The target is a glutaredoxin-like protein from the fish group Percomorphaceae, and the site is a patch of its surface where a helix meets several loops. The binder is a helical minibinder of 77 residues.

Target sequence: MFFLKTFLLCEPASLQLLRLCSTSTLPILTLFTKDPCPLCDDAKEVLELFKHRQVDISLPENRVWLDRYRWDIPVFHWNGQLVMKHRVDVPLLDRLLKDAEAPRT

Starting binder sequence: SKSEAELKAEFERLADAAMMKFTNKAEDLKKKAKTSPKAKEEAEELKEDQIGFREDMSYLNNEGDYEAGIALAKANL

This is the structural model for those sequences.
Amino acid sequence: MFFLKTFLLCEPASLQLLRLCSTSTLPILTLFTKDPCPLCDDAKEVLELFKHRQVDISLPENRVWLDRYRWDIPVFHWNGQLVMKHRVDVPLLDRLLKDAEAPRT
Amino acid sequence: SKSEAELKAEFERLADAAMMKFTNKAEDLKKKAKTSPKAKEEAEELKEDQIGFREDMSYLNNEGDYEAGIALAKANL
């Protein structure tokens, strides 16, 4: 459990010479999209004020995502997990954001 | 008769064509919706229809029922 659950702290005297002091599972909303896609354009308008990544599934390097989500876009991952598709569920997104901020006493 | 791979390829081609038709219609309605409340209502209805069509295509693809998928795509061309 070395880099582990306490990643704000560096691992004590490590057996690994190049171990990074930080690794993060920061909440990342990822939008899988393509052009043209009117549903995707609607999602981008909703997400205008929210930090997110976009993955263009039409690019050759994203063929795996094209094969998986071709007809489902826009598709949304939260920390790598599928959470919604076709449209933004704003109440769900608000809950995900609040949960990411909640772990303080 | 056509192989499973040939049926899948035909399904994908027809489904992409149907998706483009939905896309073109949605873009046209979006332009009209700027000045027409009726066109705005039609755009929302088209959005729900497109989502239902996409869900059906995804289901049929996952089941490997490409003949039903081809029929569905043709019905939306």

On the target, P38, L39, D41 and D42 form the helical part of the site, while P36, R70, W71, D72, I73, H86 and R87 lie in loops. The binder meets them with its first and second helices. Nothing here has been tested at the bench: all structures and effects on binding are computed predictions. Each trial is compared with the working design, meaning the best binder so far, which at first is the starting sequence.

Is the binder predicted to be worse after D16I than the working design is?

Result: Yes, it is predicted to bind far worse. D16, on binder helix 1, forms a salt bridge with target R70, which isoleucine cannot do. The variant has no reliable placement on the target, so its contacts are unknown, but the charge pair probably helps anchor this helix. D16 stays.

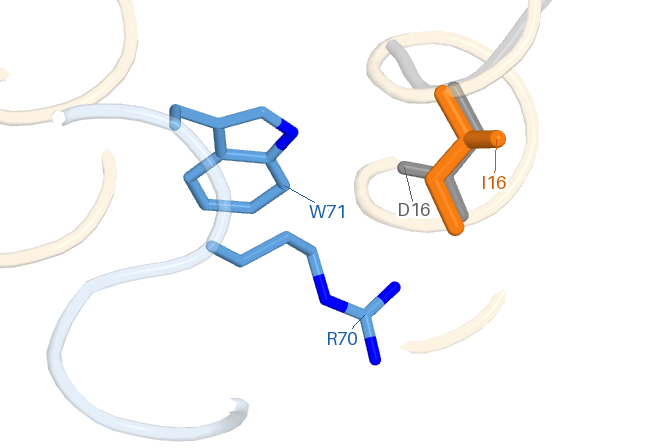
D16I is laid onto the earlier design's pose, with the old side chain in gray, the new one in orange and target R70 and W71 in blue. Throughout, dashed lines are the polar contacts of just the one model drawn; the discussion ignores those that don't recur across predictions.

How would R54M change the interaction with the target?

Result: It is expected to strengthen it greatly. On binder helix 2, R54 rests against target L39 and hydrogen bonds to the backbone of I73. Methionine instead settles among target W71, D72, I73 and H86. A flexible, uncharged chain may suit this partly aromatic surface better than arginine, whose charge is costly to bury. R54M joins the working design.

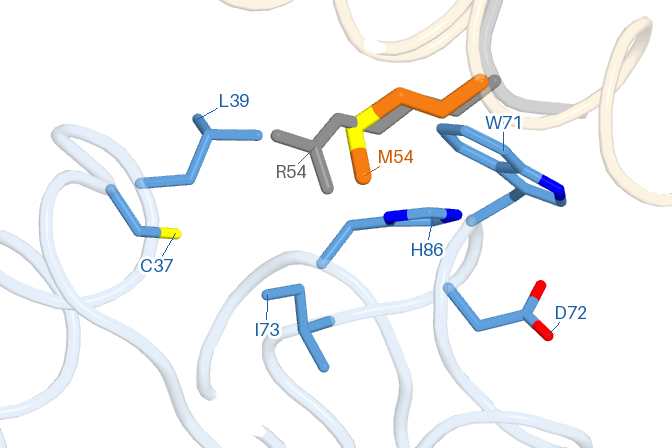
R54M is shown with target C37, L39, W71, D72, I73 and H86.

Does I51H reduce the binder's predicted affinity for the target?

Result: Yes, computed affinity falls sharply. I51, on binder helix 2, lies against target L39 and H86. Histidine hydrogen bonds to H86 and reaches target R87 but leaves L39, and the salt bridge from binder K30 to target E45 also goes. The new hydrogen bond seems a poor trade for nonpolar contact with leucine. I51 is retained.

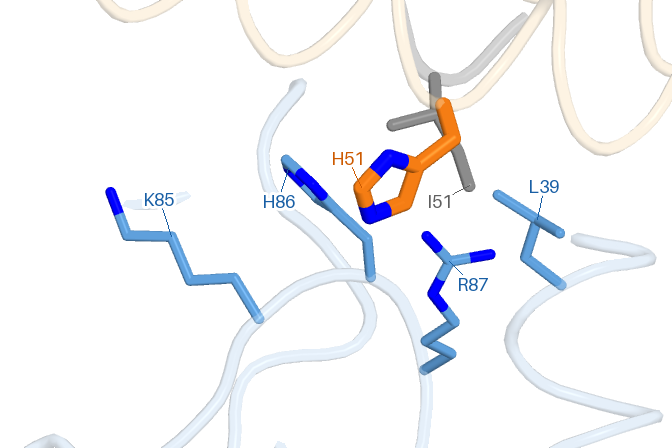
I51H is shown with target L39, K85, H86 and R87.

Would T23E make the binder better?

Result: Probably not; the prediction is worse. T23, on binder helix 1, touches target P36 and P38, whereas glutamate keeps only P38. Binder A26 also loses target P38, and binder M54 loses target I73. Proline rings offer no partner for a charge, which may be why compact threonine fits better. The mutation is dropped.

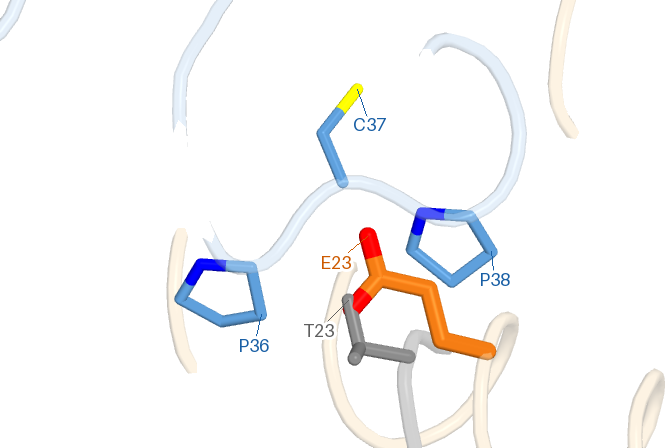
T23E is shown beside target P36, C37 and P38.

Is the binder expected to be worse with M20F+I51L than without?

Result: Yes, modelled binding is much weaker. On binder helix 1, M20 contacts target P36, but phenylalanine finds no lasting partner. On helix 2, L51 still meets target L39 and H86, though binder K47 and Q50 both lose L39. Either the rigid ring or leucine's different branching could disturb the fit, and this trial cannot separate them. Neither is kept.

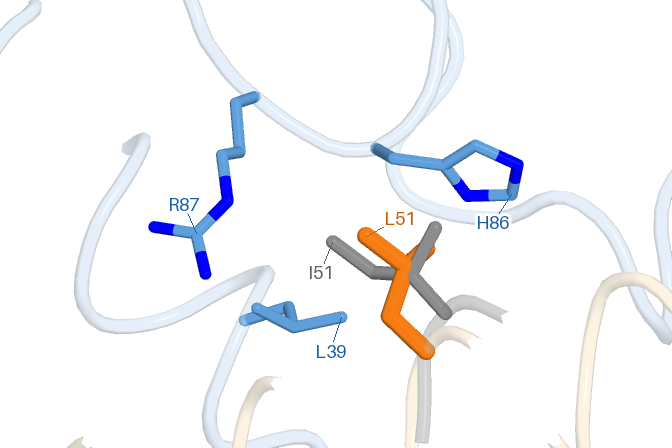
I51L is shown with target L39, H86 and R87.

What would E12Y+S58F do to the interaction with the target?

Result: It is predicted to weaken it. On binder helix 1, tyrosine keeps E12's contact with target R70 and W71 but gives up the salt bridge to R70. On helix 2, phenylalanine exchanges S58's hydrogen bond to target D72 for contact with L39, W71, D72 and H86. The binder shifts, and its T23 and A26 leave target P38. Lost polar pairings or added bulk could be responsible, and both mutations are discarded.

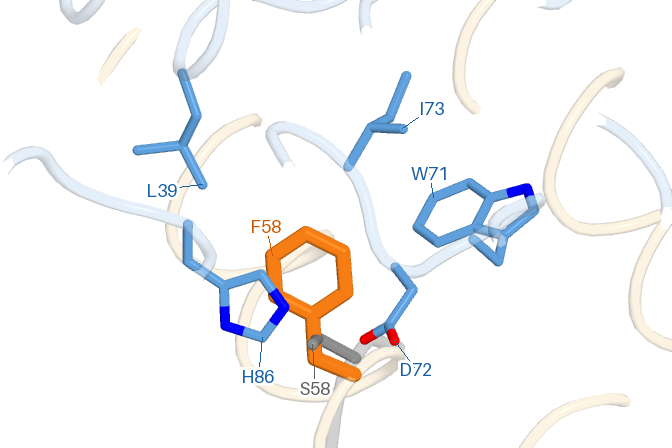
S58F is shown with target L39, W71, D72, I73 and H86, with the old binder laid onto the new pose.

Does A26I lower the computed affinity for the target?

Result: No, predicted affinity rises. Both side chains meet target P38 from binder helix 1, but the larger isoleucine plausibly covers more of the ring. Elsewhere, binder K30 switches its salt bridge from target E45 to D41, and binder E44 pairs with target R87 while coming near the like charge of D42. Binder F11 loses its contact with target W71. A26I enters the working design alongside R54M.

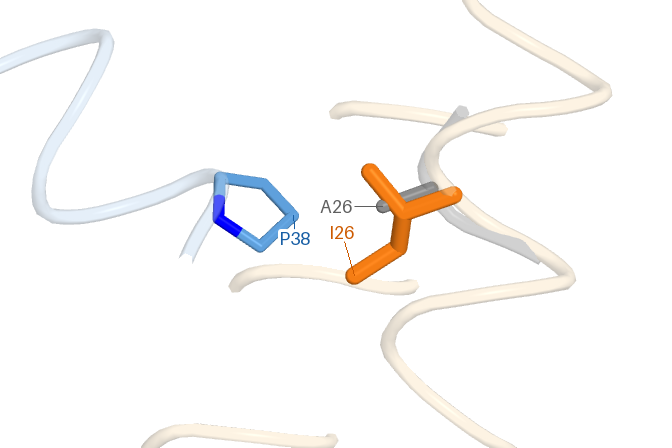
A26I is shown beside target P38.

Would E27Q improve the binder?

Result: Probably not; predicted binding looks unchanged. E27, on binder helix 1, touches target P38 and sits near the like-charged D41. Glutamine removes that repulsion but only grazes target P36 and P38, and binder K30 loses its bridge to D41. These effects may cancel. The working design keeps E27.

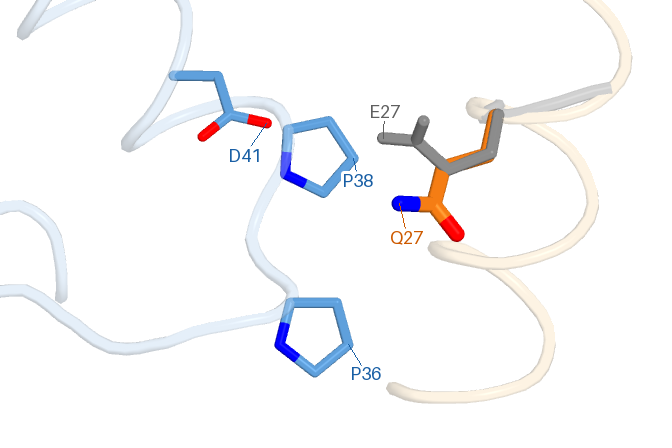
E27Q is shown with target P36, P38 and D41.

Does E44H leave a worse binder than the working design, as modelled?

Result: Yes, it is predicted to bind much less well. E44, on binder helix 2, forms a salt bridge with target R87 despite the nearby negative charge of D42. Histidine makes no stable contact, and on the other binder helix M20 and T23 lose target P36 while I26 loses P38. The bridge may help hold the whole binder in position, so E44 stays.

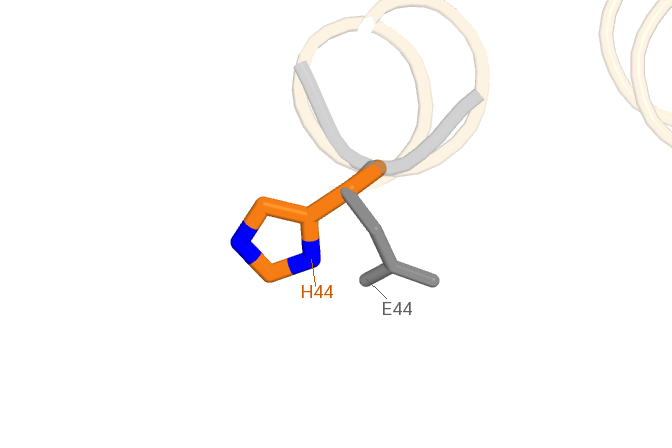
E44H is shown with the old binder laid onto the new pose and no target residue near enough to draw.

How would K30W affect the interaction?

Result: It likely would not change its predicted strength. K30, on binder helix 1, pairs with target D41, while tryptophan has no consistent contact with the target. That salt bridge appears dispensable, perhaps because water solvates the charges about as well as they satisfy each other. K30W is not adopted.

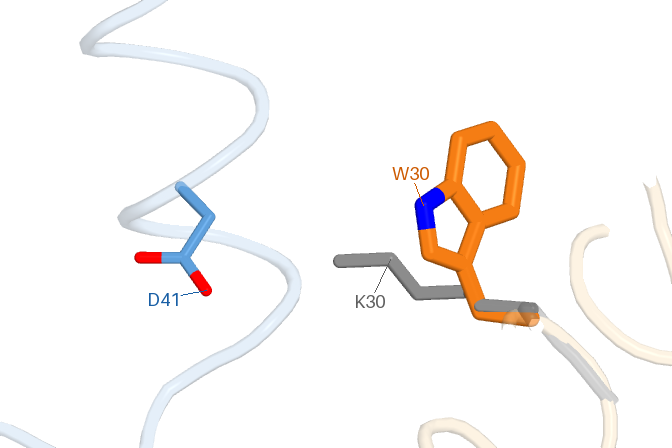
K30W is shown with target D41.

Is E27D expected to reduce affinity for the target?

Result: No, computed affinity seems steady. The shorter aspartate on binder helix 1 loses glutamate's contact with target P38 and remains near the negative charge of D41. Together with E27Q, this suggests that position 27 contributes little overall. The working design is unchanged.

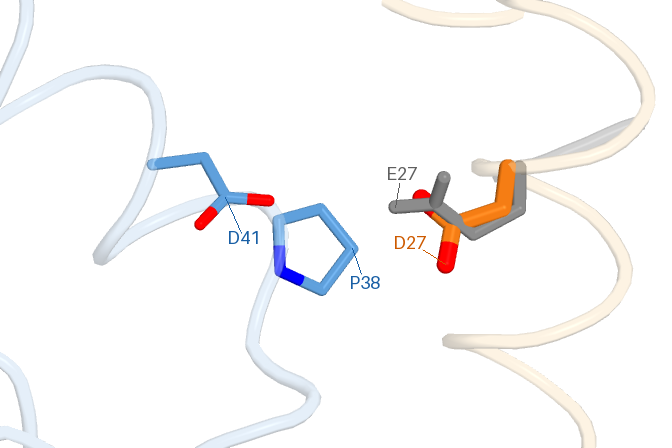
E27D is shown beside target P38 and D41.

Would T23W+N61W make for a better binder?

Result: Probably not; it looks far worse in the prediction. On binder helix 1, W23 keeps threonine's contacts with target P36 and P38 and adds C37. On helix 2, W61 meets target W71 as asparagine does, but binder M57 loses W71. The large rings may crowd a close-fitting interface, although neither can be singled out. Both are left behind.

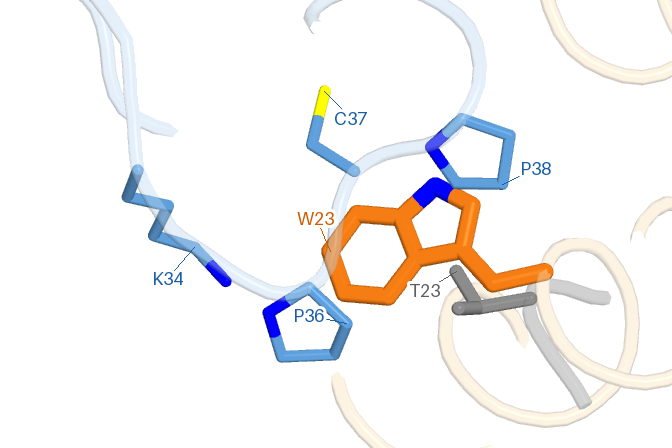
T23W is shown with target K34, P36, C37 and P38.

Is predicted binding worse after Q50N than in the working design?

Result: No, it is predicted to be about the same. Glutamine and asparagine alike only brush target L39 from binder helix 2, so shortening the side chain probably costs little. Elsewhere, binder F11 and E12 gain contact with target W71, and binder M54 loses target D72 and I73, with no evident net effect. Q50 remains.

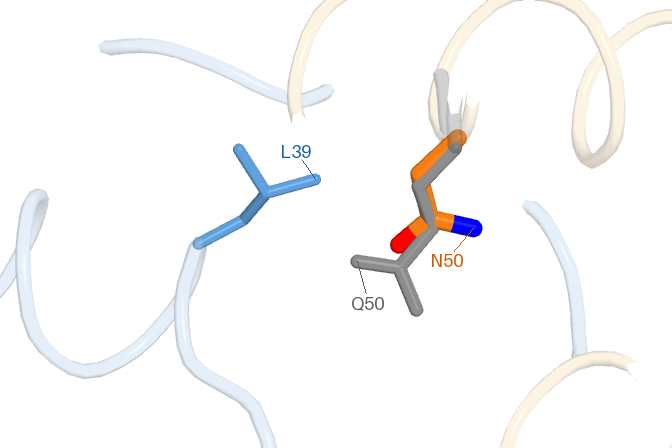
Q50N is shown beside target L39.

How would K47H alter the interaction with the target?

Result: It is expected to weaken it greatly. K47, on binder helix 2, lies along target L39 and forms a salt bridge with D42. Histidine touches target P38 and L39 and hydrogen bonds to D42, but it is shorter and mostly neutral. Binder K30 moves its bridge from target D41 to D42 without rescuing the variant, which suggests that the charge is best delivered from position 47. The lysine is kept.

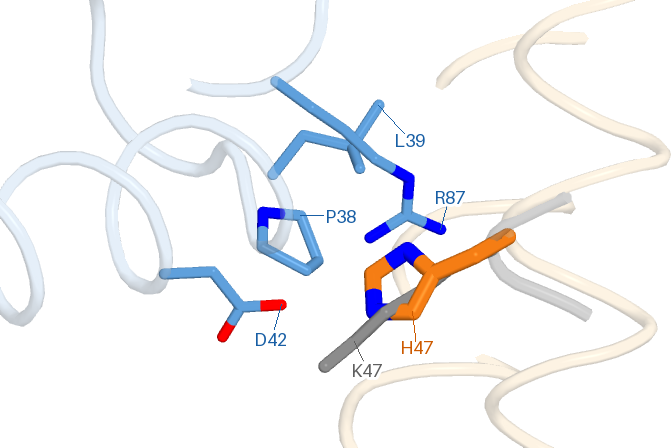
K47H is shown with target P38, L39, D42 and R87.

Does I51K+E55L reduce the modelled affinity?

Result: Yes, predicted affinity decreases. Both positions are on binder helix 2. I51 touches target L39, H86 and R87, whereas lysine keeps L39, turns toward P38 and bridges to D42. L55 rests on target L39 and H86, where E55 only skims H86. The binder shifts, and its M20, T23 and I26 lose contacts with the target prolines. That rearrangement may outweigh the new contacts, though neither mutation is tested alone. The pair is dropped.

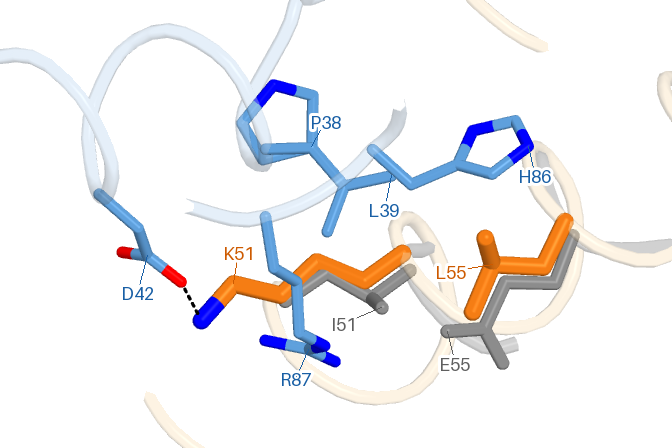
I51K+E55L is shown with target P38, L39, D42, H86 and R87, with the old binder laid onto the new pose.

Would A15G+E48L make the binder better?

Result: Probably, yes; predicted binding improves. On binder helix 1, A15 sits against target W71, which glycine scarcely reaches. On helix 2, leucine replaces E48's salt bridge to target R87 with a glancing contact. Binder F11 regains target W71, possibly because glycine leaves more room. The contacts do not really explain the gain, and neither mutation can be credited alone. Both pass into the working design.

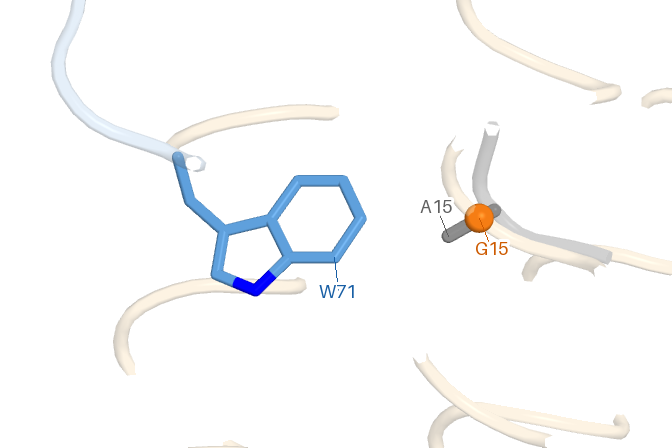
A15G is shown beside target W71.

Is the binder predicted to be worse after F11Y than the working design is?

Result: No, computed binding is about the same. On binder helix 1, tyrosine keeps phenylalanine's contact with target W71 and adds a hydrogen bond to it. Binder M19 and S58 also come against W71, but binder N61 leaves it, and S58 loses its hydrogen bond to target D72. The gains and losses may balance. F11 stays.

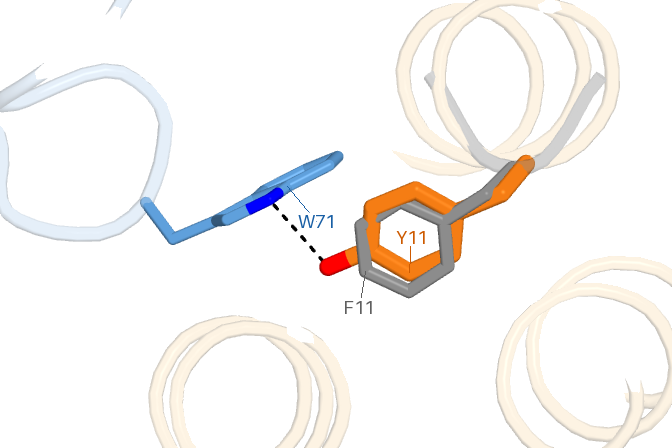
F11Y is shown with target W71.

The best design overall carries A15G+A26I+E48L+R54M. It is predicted to bind far better than the starting binder, and its interface is modelled with confidence.

Final binder sequence: SKSEAELKAEFERLGDAAMMKFTNKIEDLKKKAKTSPKAKEEAEELKLDQIGFMEDMSYLNNEGDYEAGIALAKANL

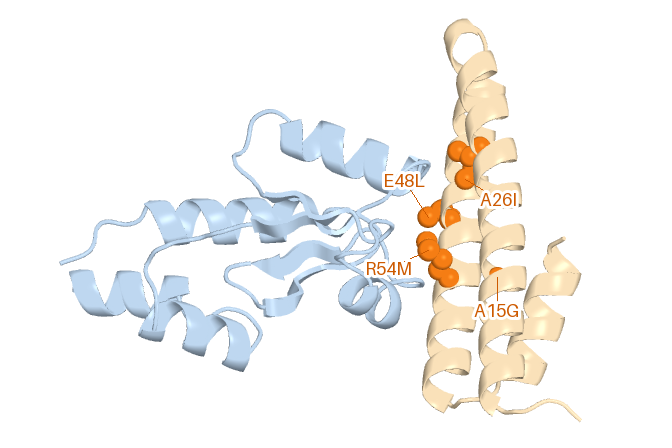
The whole final complex is shown with the target in pale blue, the binder in pale orange and the side chains that differ from the start as orange spheres.

What does this target want from a binder?

The predictions favor nonpolar side chains of moderate size against the target's rings and its L39. The clearest cases are binder M54 against target W71 and H86, binder I26 on target P38, and binder I51 across target L39, H86 and R87. Binder M20 and the compact T23 help cover the prolines, binder F11, M57 and N61 surround target W71, and binder S58 hydrogen bonds to target D72. Either phenylalanine or tyrosine serves at binder position 11, while G15 and L48 are supported only as a pair.

They also favor particular charges: an acid at binder position 16 for target R70, an acid at 44 for target R87, and a long, positive side chain at 47 for target D42. Not every salt bridge matters equally, since binder K30 can be replaced with little predicted effect, and binder positions 27 and 50 likewise tolerate the conservative changes tried.

The predictions argue against removing those anchoring charges, and against arginine at binder position 54, glutamate at 23 or histidine at 51. Aromatic rings at binder positions 12, 20, 23, 58 and 61, and leucine or lysine at 51, also call for caution, though each appears only in a paired mutation. A new local contact tends not to pay when the binder's first helix loses contact with target P36 or P38.